The binder, a nanobody, covered a patch of loops and strands on an F5/8 type C domain-containing protein from Eumalacostraca. This surface was largely hydrophobic, with a few charged and polar side chains, and included the target's N-terminal segment and a loop toward the other end of its chain.

Target sequence: MLSISMMTSLIPSSECRVSSVLQRNVKEVGKQFMFDNNPSTCWNSDQGSPQWVAFKWTEKVIPISILATFQREFLLLQGGFCGGRDTAIQVWNDDTEKWAELCPWYLEDSGSEQQLLLPAGVLTSRLRLFFPSSTDFFGRIIMYKLEVSGSKS

Starting nanobody: EVQLVESGGGVVQPGGSLRLSCAASGFTFEKYPFYWYRQAAGIERELIASIFVTDFRSYVDSVKGRFTISRDNSENTMYLQMNSLRAEDTGLYYCAARPADPKLDPGDLPIYWGQGTLVTVSS

Co-folded model of the target and the binder:
């Protein structure tokens, strides 16, 4: 009796926006570099908090999981450029016309690929990864890969 | 032990209204999200509305603005108010939940369904 919808990437049908790009250098570290499947390219936010990545769809979707890879430790730093422990996934609440917290994402400060399974059955046209803090001293977020998977309604 | 029982379906003319109910038992009602699905003939069951513990609500676009999901925790009952009904709303309507089970991982929780209540919108 359970309907099985094909799980697919929701990225191609989305419009993506980010909070900032380091020195506005979109050509080298813009949002597109989270989606090009190139482990050498990334989105690099500017300094400050909060940072975020937002997606919008023209028709409602059901997001199921998020997969992300953040900046790994370089020679001089242990970890870095990952969302803090207060990271949250938000969805737009049509009734209140505000972002609503859907669930926390307790990220590890690691360059490893990390996955979050979302609460089931969320129908939304706007989803946001919200980073109130960062493991970087200056508040930056660096993300090499971001995938949002789910089903179309 | 977990039971969901829908009621309130029936035959209605286009433009009419119906209110579906889902009575729940066998778990702590207010602790969990609830869902309405519908199934038209020859089509897979589709999620149409959700209500979460925080009262966050979500809807597919085809029912947004016409249907309202709600709940009454004191009566262990979830509702779907359906207004401005259209022929394409015809189908079986199911309520659903995934109550926690301490013996299972969250990804393995079964979804529980009611038996469905039929809504027919015909002129």
């Amino acid at each position: 009796m359970l309907s099985i919808s094909m799980m697919t990437s929701l990225i191609p049908s989305s419009e993506c926006r980010v909070s900032s790009v380091l020195q506005r250098n979109v050509k080298e570290v813009g949002k597109q570099f989270m989606f090009d499947n190139n482990p050498s390219t990334c989105w690099n936010s500017d300094q400050g908090s909060p940072q975020w990545v937002a997606f919008k769809w023209t028709e409602k979707v059901i997001p199921i999981s998020i997969l992300a890879t953040f900046q790994r430790e370089f020679l001089l730093l242990q970890g870095g450029f990952c969302g803090g422990r207060d990271t949250a996934i938000q969805v737009w609440n049509d009734d209140t016309e505000k972002w609503a917290e859907l669930c926390p994402w307790y990220l590890e400060d690691s360059g490893s690929e990390q996955q979050l399974l979302l609460p089931a059955g969320v129908l939304t046209s706007r989803l946001r990864l919200f980073f109130p803090s960062s493991t970087d001293f200056f508040g930056r977020i660096i993300m090499y890969k971001l995938e949002v998977s789910g089903s179309k309604s | 032990e977990v039971q969901l029982v829908e009621s309130g379906g029936g035959v209605v003319q286009p433009g009419g209204s119906l209110r579906l109910s889902c009575a729940a038992s066998g778990f702590t009602f207010e602790k969990y999200p609830f869902y309405w699905y519908r199934q038209a003939a020859g089509i897979e069951r589709e999620l149409i509305a959700s209500i979460f513990v925080t009262d966050f609500r979500s809807y597919v676009d085809s029912v947004k603005g016409r249907f309202t999901i709600s709940r009454d925790n004191s009566e262990n009952t979830m509702y779907l108010q359906m207004n401005s009904l259209r022929a394409e709303d015809t189908g079986l309507y199911y309520c659903a939940a995934r109550p926690a089970d301490p013996k299972l991982d969250p990804g393995d929780l079964p979804i529980y369904w009611g038996q469905g209540t039929l809504v027919t919108v015909s002129s």

All structures and all changes in binding described here came from computation, not measurement. Numbering runs sequentially along each chain, not by an antibody scheme, and every substitution was in the binder. Each mutant was made from the running best, initially the starting nanobody, and compared with it.

The first mutant combined F to S at position 52 with Y to F at position 59, and predicted binding was far weaker. In the binder's CDR2, F52 had rested against target V122, while Y59 had hydrogen-bonded through its backbone to target K60. The mutant could not be placed reliably on the target. Phenylalanine can make the same backbone bond, so suspicion fell on the loss of hydrophobic surface at 52, though neither substitution was tested alone.

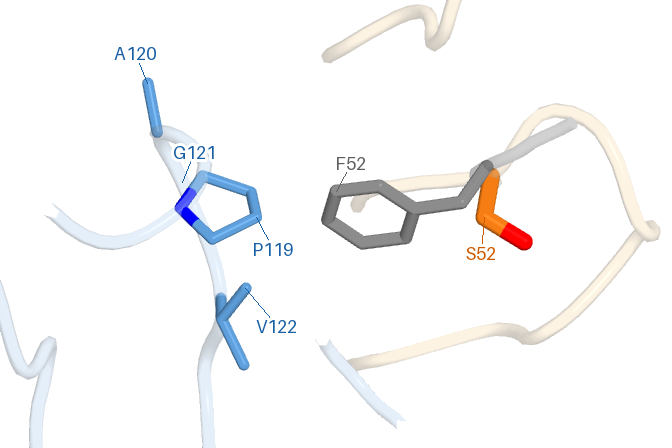
F to S at position 52, overlaid on the earlier pose near target P119 to V122, with the old side chain gray, the new one orange and target residues blue. Each close-up shows one of several predicted models, with close polar atoms joined by dashes; the discussion ignores those that don't recur across predictions.

With F to S at position 56 and S to F at position 58, computed binding went down sharply. The ring of F56 in CDR2 had lain against target V91, N93 and A100, and S58 had touched target L123 and hydrogen-bonded to its backbone. No dependable complex emerged. The exchange plausibly removed a ring where one fitted and put one where a small hydroxyl had served.

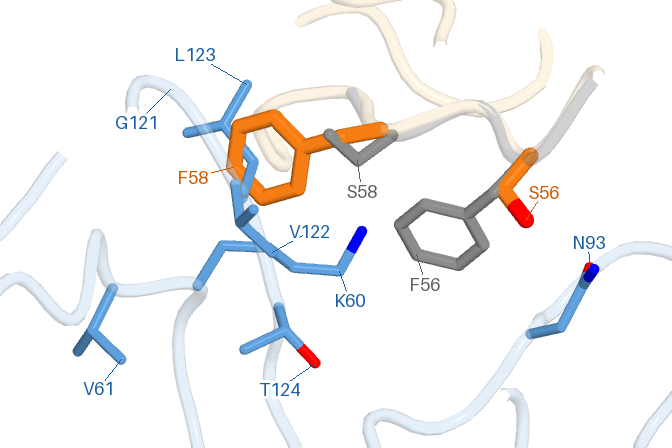
F to S at position 56 and S to F at position 58 on the earlier pose, with target K60, N93, V122 and L123.

Two CDR3 substitutions, D to G at position 105 and I to L at position 111, made the modelled interaction much weaker. D105 had made no lasting contact, whereas I111 had leaned on target L2. The new contacts were uncertain. Glycine may have loosened the loop, or leucine's different branching may have fitted less well.

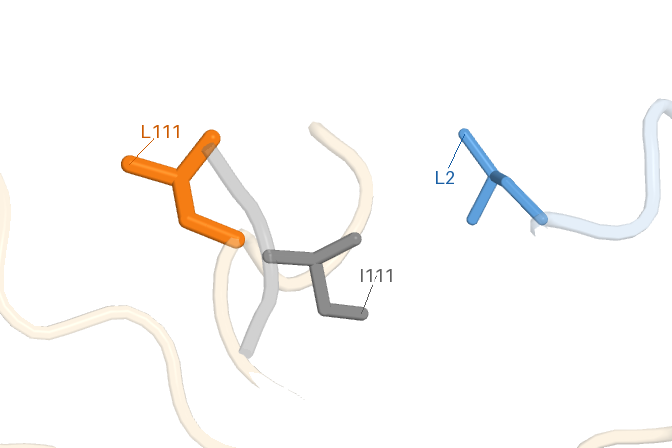
I to L at position 111 on the earlier pose, beside target L2.

Pairing F to L at position 52 with K to W at position 103 left predicted binding far weaker. F52 had contacted target V122, while K103 in CDR3 had no regular partner on the target. Leucine kept position 52 hydrophobic, but tryptophan replaced a flexible, charged side chain with a bulky ring that might have disturbed CDR3. The complex was too uncertain to show this.

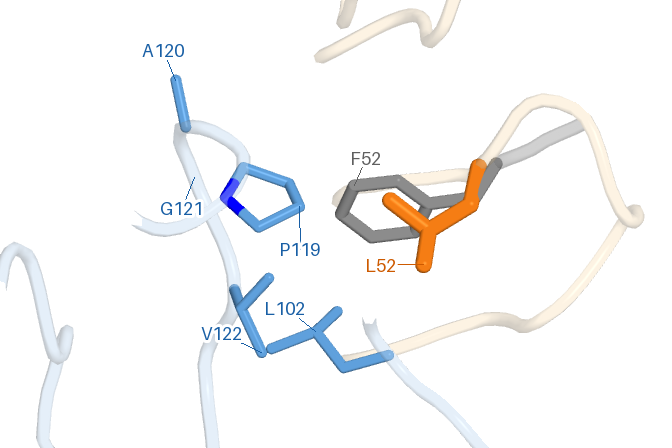
F to L at position 52 on the earlier pose, with target L102 and P119 to V122.

Computed binding fell steeply with Y to W at position 35 and F to W at position 56. Y35 in CDR1 had sat against target A120 and G121, hydrogen-bonding to the A120 backbone, and F56 had covered the patch around target V91. The mutant found no clear position. Tryptophan lacks tyrosine's hydroxyl and is larger than either original residue, so either site could have suffered.

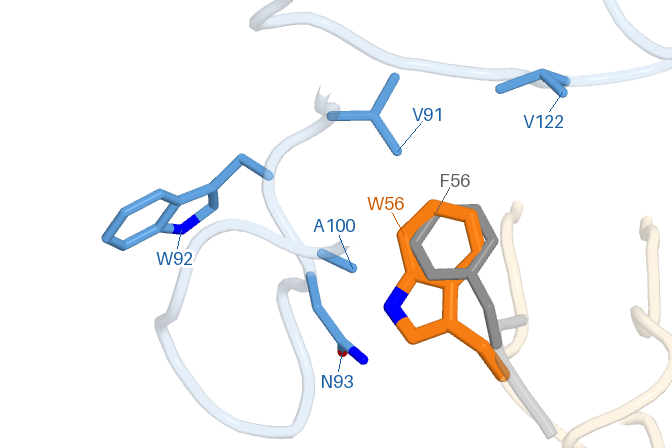
F to W at position 56 on the earlier pose, with target V91, W92, N93 and A100.

The next mutant carried S to L at position 58 and I to M at position 111, and its modelled interaction was much weaker. Leucine could not reproduce the serine hydroxyl's bond to the backbone of target L123, and methionine offered target L2 a more flexible partner than isoleucine. Without a trustworthy structure, both remained possible causes.

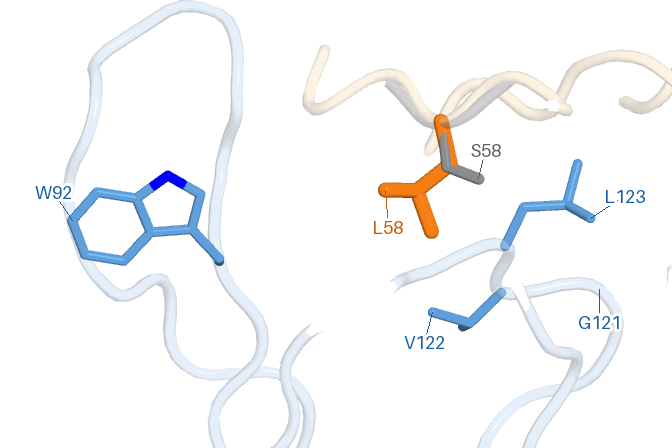
S to L at position 58 on the earlier pose, with target W92 and G121 to L123.

After F to Y at position 52 and R to L at position 98, predicted binding was far weaker. F52 had met target V122, and R98 in CDR3 had only grazed target A120. Where the new side chains lay was unclear. A hydroxyl beside valine could have been costly to bury, although the loss of arginine might also have mattered.

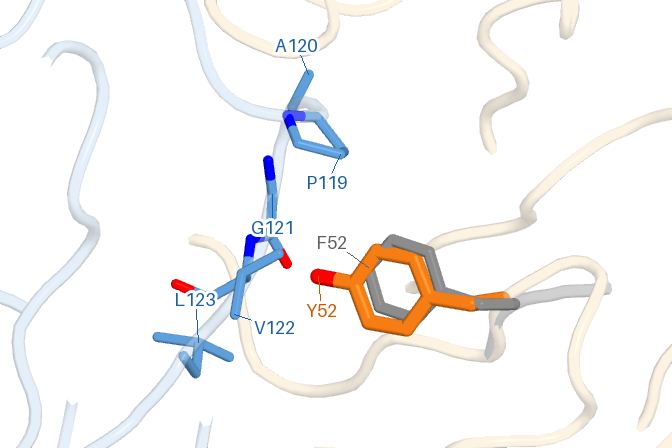
F to Y at position 52 on the earlier pose, along target P119 to L123.

On its own, S to H at position 50 sent computed binding down sharply. S50 in CDR2 had hydrogen-bonded to the backbone of target G121, and with histidine there was no convincing bound arrangement. Because glycine has no side chain, a partner can approach it very closely, and the space that held serine was probably too tight for a ring.

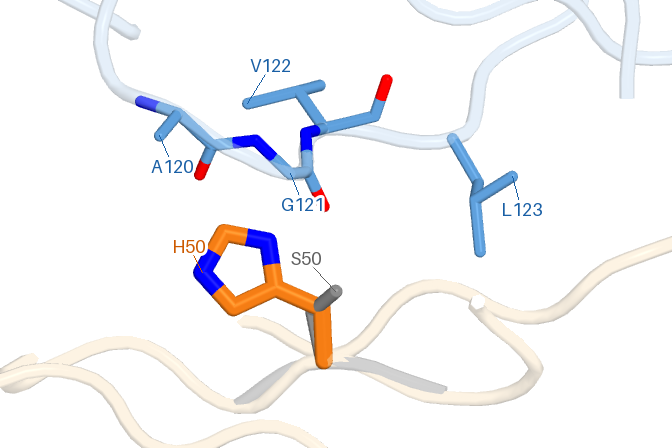
S to H at position 50 on the earlier pose, facing target A120 to L123.

On its own, F to L at position 52 made predicted binding stronger, and this mutant became the running best. Leucine lay against target V122 as phenylalanine had, and the binder's framework gained contacts from E44 to target S3 and from R45 to target L2. The smaller hydrophobic side chain may have let the nanobody settle more comfortably. The result also implicated the tryptophan at 103 in the earlier loss with this same leucine.

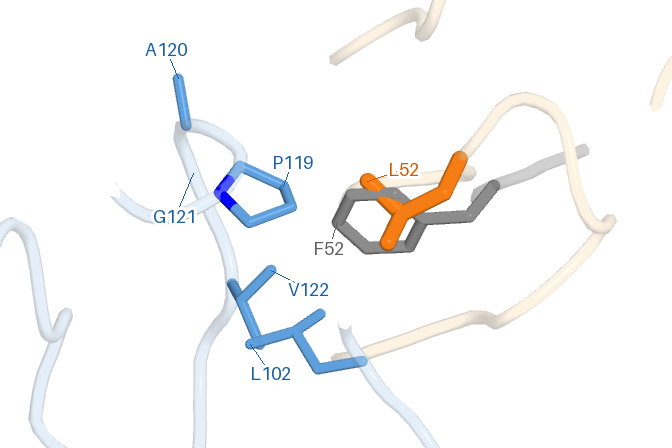
F to L at position 52, with target L102 and P119 to V122.

The modelled interaction got much weaker with Y to W at position 35 and S to N at position 50. The original residues had hydrogen-bonded to the target backbone at adjacent positions, A120 and G121. No reliable contacts could be assigned to their replacements, but enlarging both side chains likely upset this close polar fit.

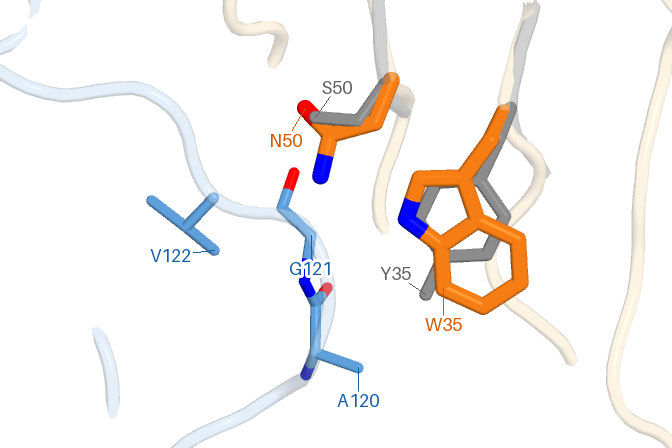
Y to W at position 35 and S to N at position 50 on the earlier pose, with target A120 to V122.

Computed binding went up with E to S at position 30 and R to G at position 98, and both joined L52 in the running best. Position 30 in CDR1 had no persistent target contact before or after. Glycine gave up the arginine's faint touch on target A120, and binder E44 lost its hydrogen bond and contact with target S3. These changes did not explain the gain.

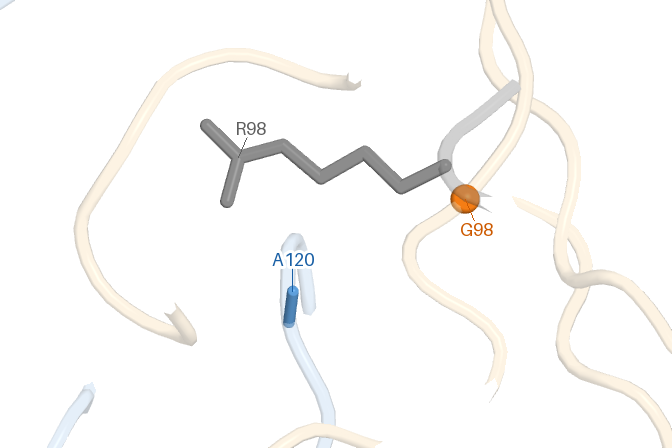
R to G at position 98, near target A120.

Introducing S to R at position 50 and L to D at position 109 made predicted binding far weaker. S50 had bonded to target G121, and L109 in CDR3 had nestled against target L2. The mutant's placement was unresolved. Arginine was probably too long for the first site, while aspartate brought a charge to a hydrophobic contact at the second.

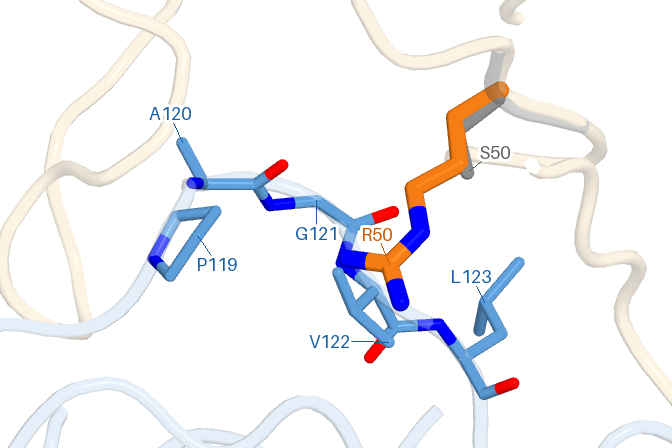
S to R at position 50 on the earlier pose, along target P119 to L123.

A mutant with F to L at position 56 and L to Y at position 109 had a much weaker modelled interaction. F56 had spanned target V91, N93 and A100, and L109 had adjoined target L2. Leucine may have covered less than the flat ring, or tyrosine may have crowded the target's N-terminus. No credible structure was available to distinguish the two.

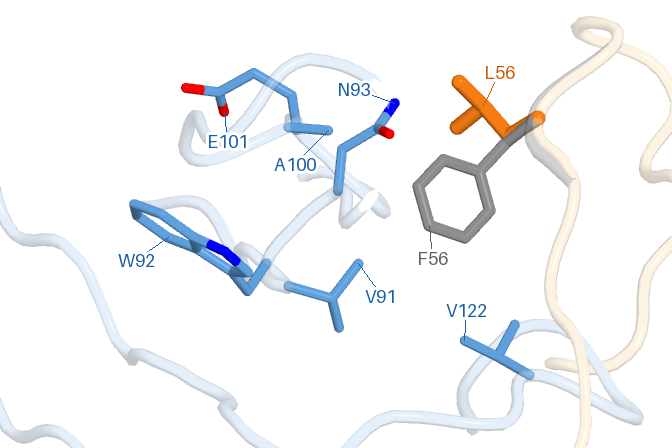
F to L at position 56 on the earlier pose, with target V91, N93, A100 and E101.

The single substitution G to F at position 107 brought computed binding down steeply. This CDR3 glycine had just brushed target S5 and I64, and the mutant had no well-defined binding position. There may have been no room for a ring, or the loop may have needed a backbone shape that glycine adopts most easily.

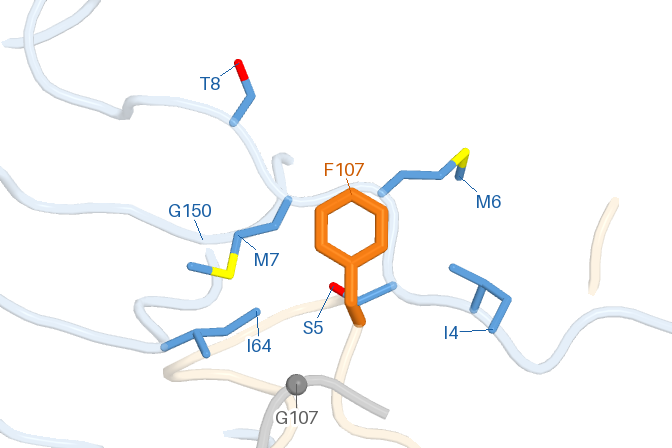
G to F at position 107 on the earlier pose, with target I4 to T8 and I64.

Predicted binding was far weaker when F to L at position 56 accompanied G to S at position 107. The pair removed the ring from the target's V91 patch and added a small side chain near target S5 and I64, leaving the new contacts in doubt. Poorer coverage and a constrained loop were both plausible, but their effects could not be separated.

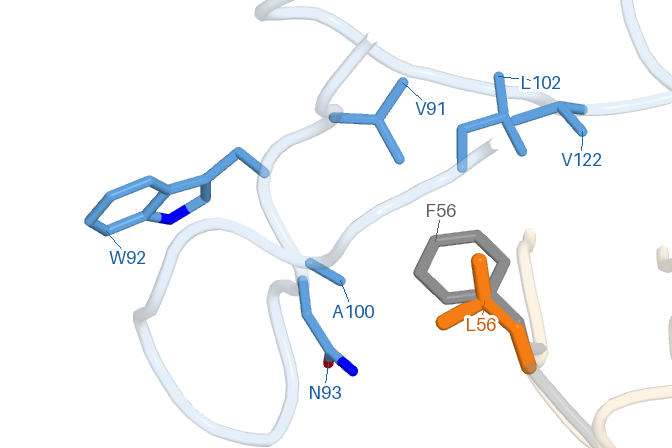
F to L at position 56 on the earlier pose, with target V91, N93, A100 and L102.

With P to N at position 33 and G to R at position 98, the modelled interaction got stronger, and both passed into the running best. Neither proline nor asparagine at 33, in CDR1, held a steady contact, and the restored arginine only skimmed target A120. Elsewhere in the binder, D108 gained a hydrogen bond to target S5 and a contact with target I64, L109 reached target I4, and P106 parted from target L117. This suggested an indirect benefit from a shift in CDR3, which could not be credited to either substitution alone.

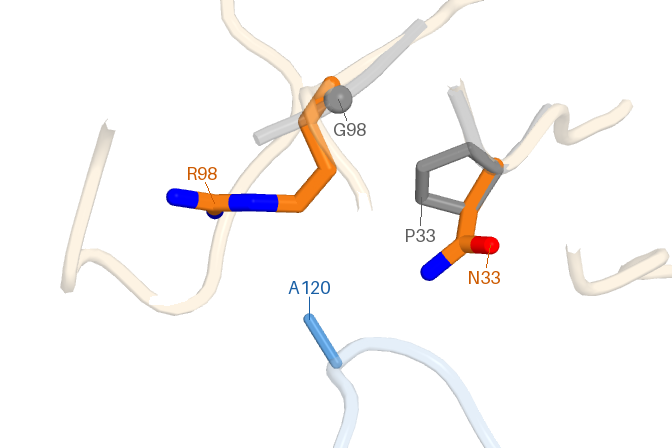
P to N at position 33 and G to R at position 98, with target A120.

Combining S to H at position 50 with P to D at position 106 drove computed binding far down. S50 had bonded to the backbone of target G121, whereas P106 no longer had a stable target contact. The mutant could not be positioned with certainty. Histidine at 50 had already been damaging alone, making it the likelier cause.

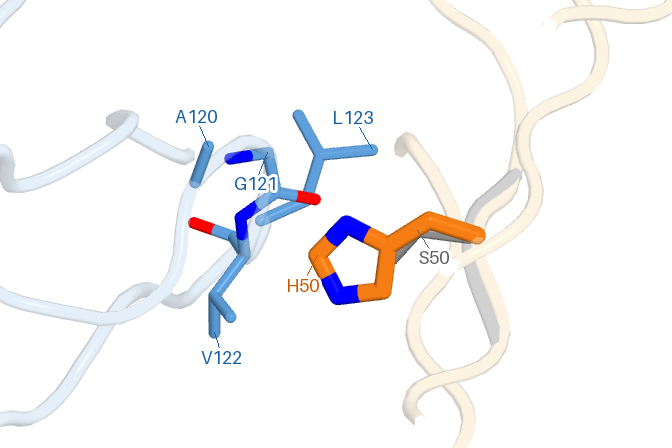
S to H at position 50 on the earlier pose, beside target A120 to L123.

Together, L to F at position 52 and F to Y at position 56 made predicted binding much weaker. L52 had fitted against target P119 and V122, and F56 against target V91, N93 and A100. The new arrangement was uncertain. The pair undid an earlier favorable substitution and added a hydroxyl that may have lacked room or a bonding partner.

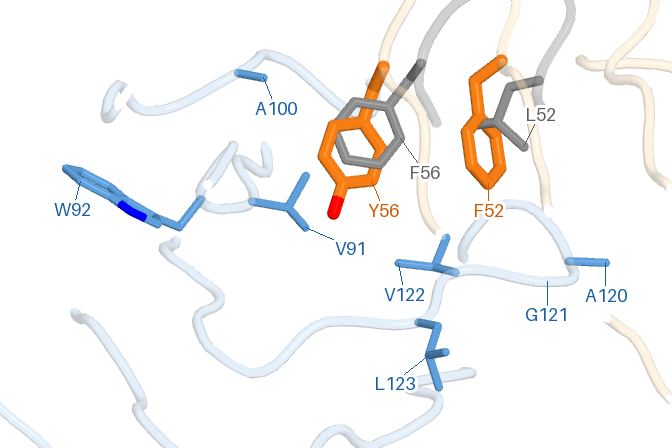
L to F at position 52 and F to Y at position 56, with target V91, A100 and A120 to L123.

The best design overall differed from the start by E to S at position 30, P to N at position 33 and F to L at position 52, with arginine back at 98. Its predicted binding was far stronger than the starting nanobody's, and its interface was modelled with confidence.

Final nanobody: EVQLVESGGGVVQPGGSLRLSCAASGFTFSKYNFYWYRQAAGIERELIASILVTDFRSYVDSVKGRFTISRDNSENTMYLQMNSLRAEDTGLYYCAARPADPKLDPGDLPIYWGQGTLVTVSS

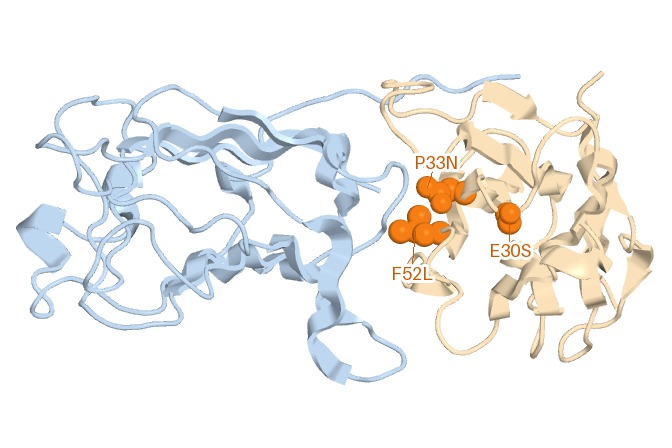
The whole final complex, with the target pale blue, the binder pale orange and the side chains that differ from the start as orange spheres.

The predictions favored a binder that fitted closely around the target loop from P119 to L123. Binder Y35, S50 and S58 supplied hydroxyls to that loop's backbone, while L52 met target P119 and V122, and framework L47 met target I62, G121 and L123. Beside this core, they favored phenylalanine at 56 over target V91, N93 and A100. The best model also paired binder D61 with target K60 and binder K64 with target D94 in salt bridges, and held the target's N-terminal segment through polar D108 and hydrophobic L109 and W113. Positions 47, 61, 64, 108 and 113 were never varied, so their roles rested on the modelled structure alone.

The clearest preferences came from single substitutions: leucine over phenylalanine at 52, and the small serine at 50 and glycine at 107 over the rings tried there. Less directly, the paired substitutions argued for avoiding tryptophan at 35 or 103, other enlargements at 50, polar side chains at 52, bulky ones at 58, and replacements for F56 or L109.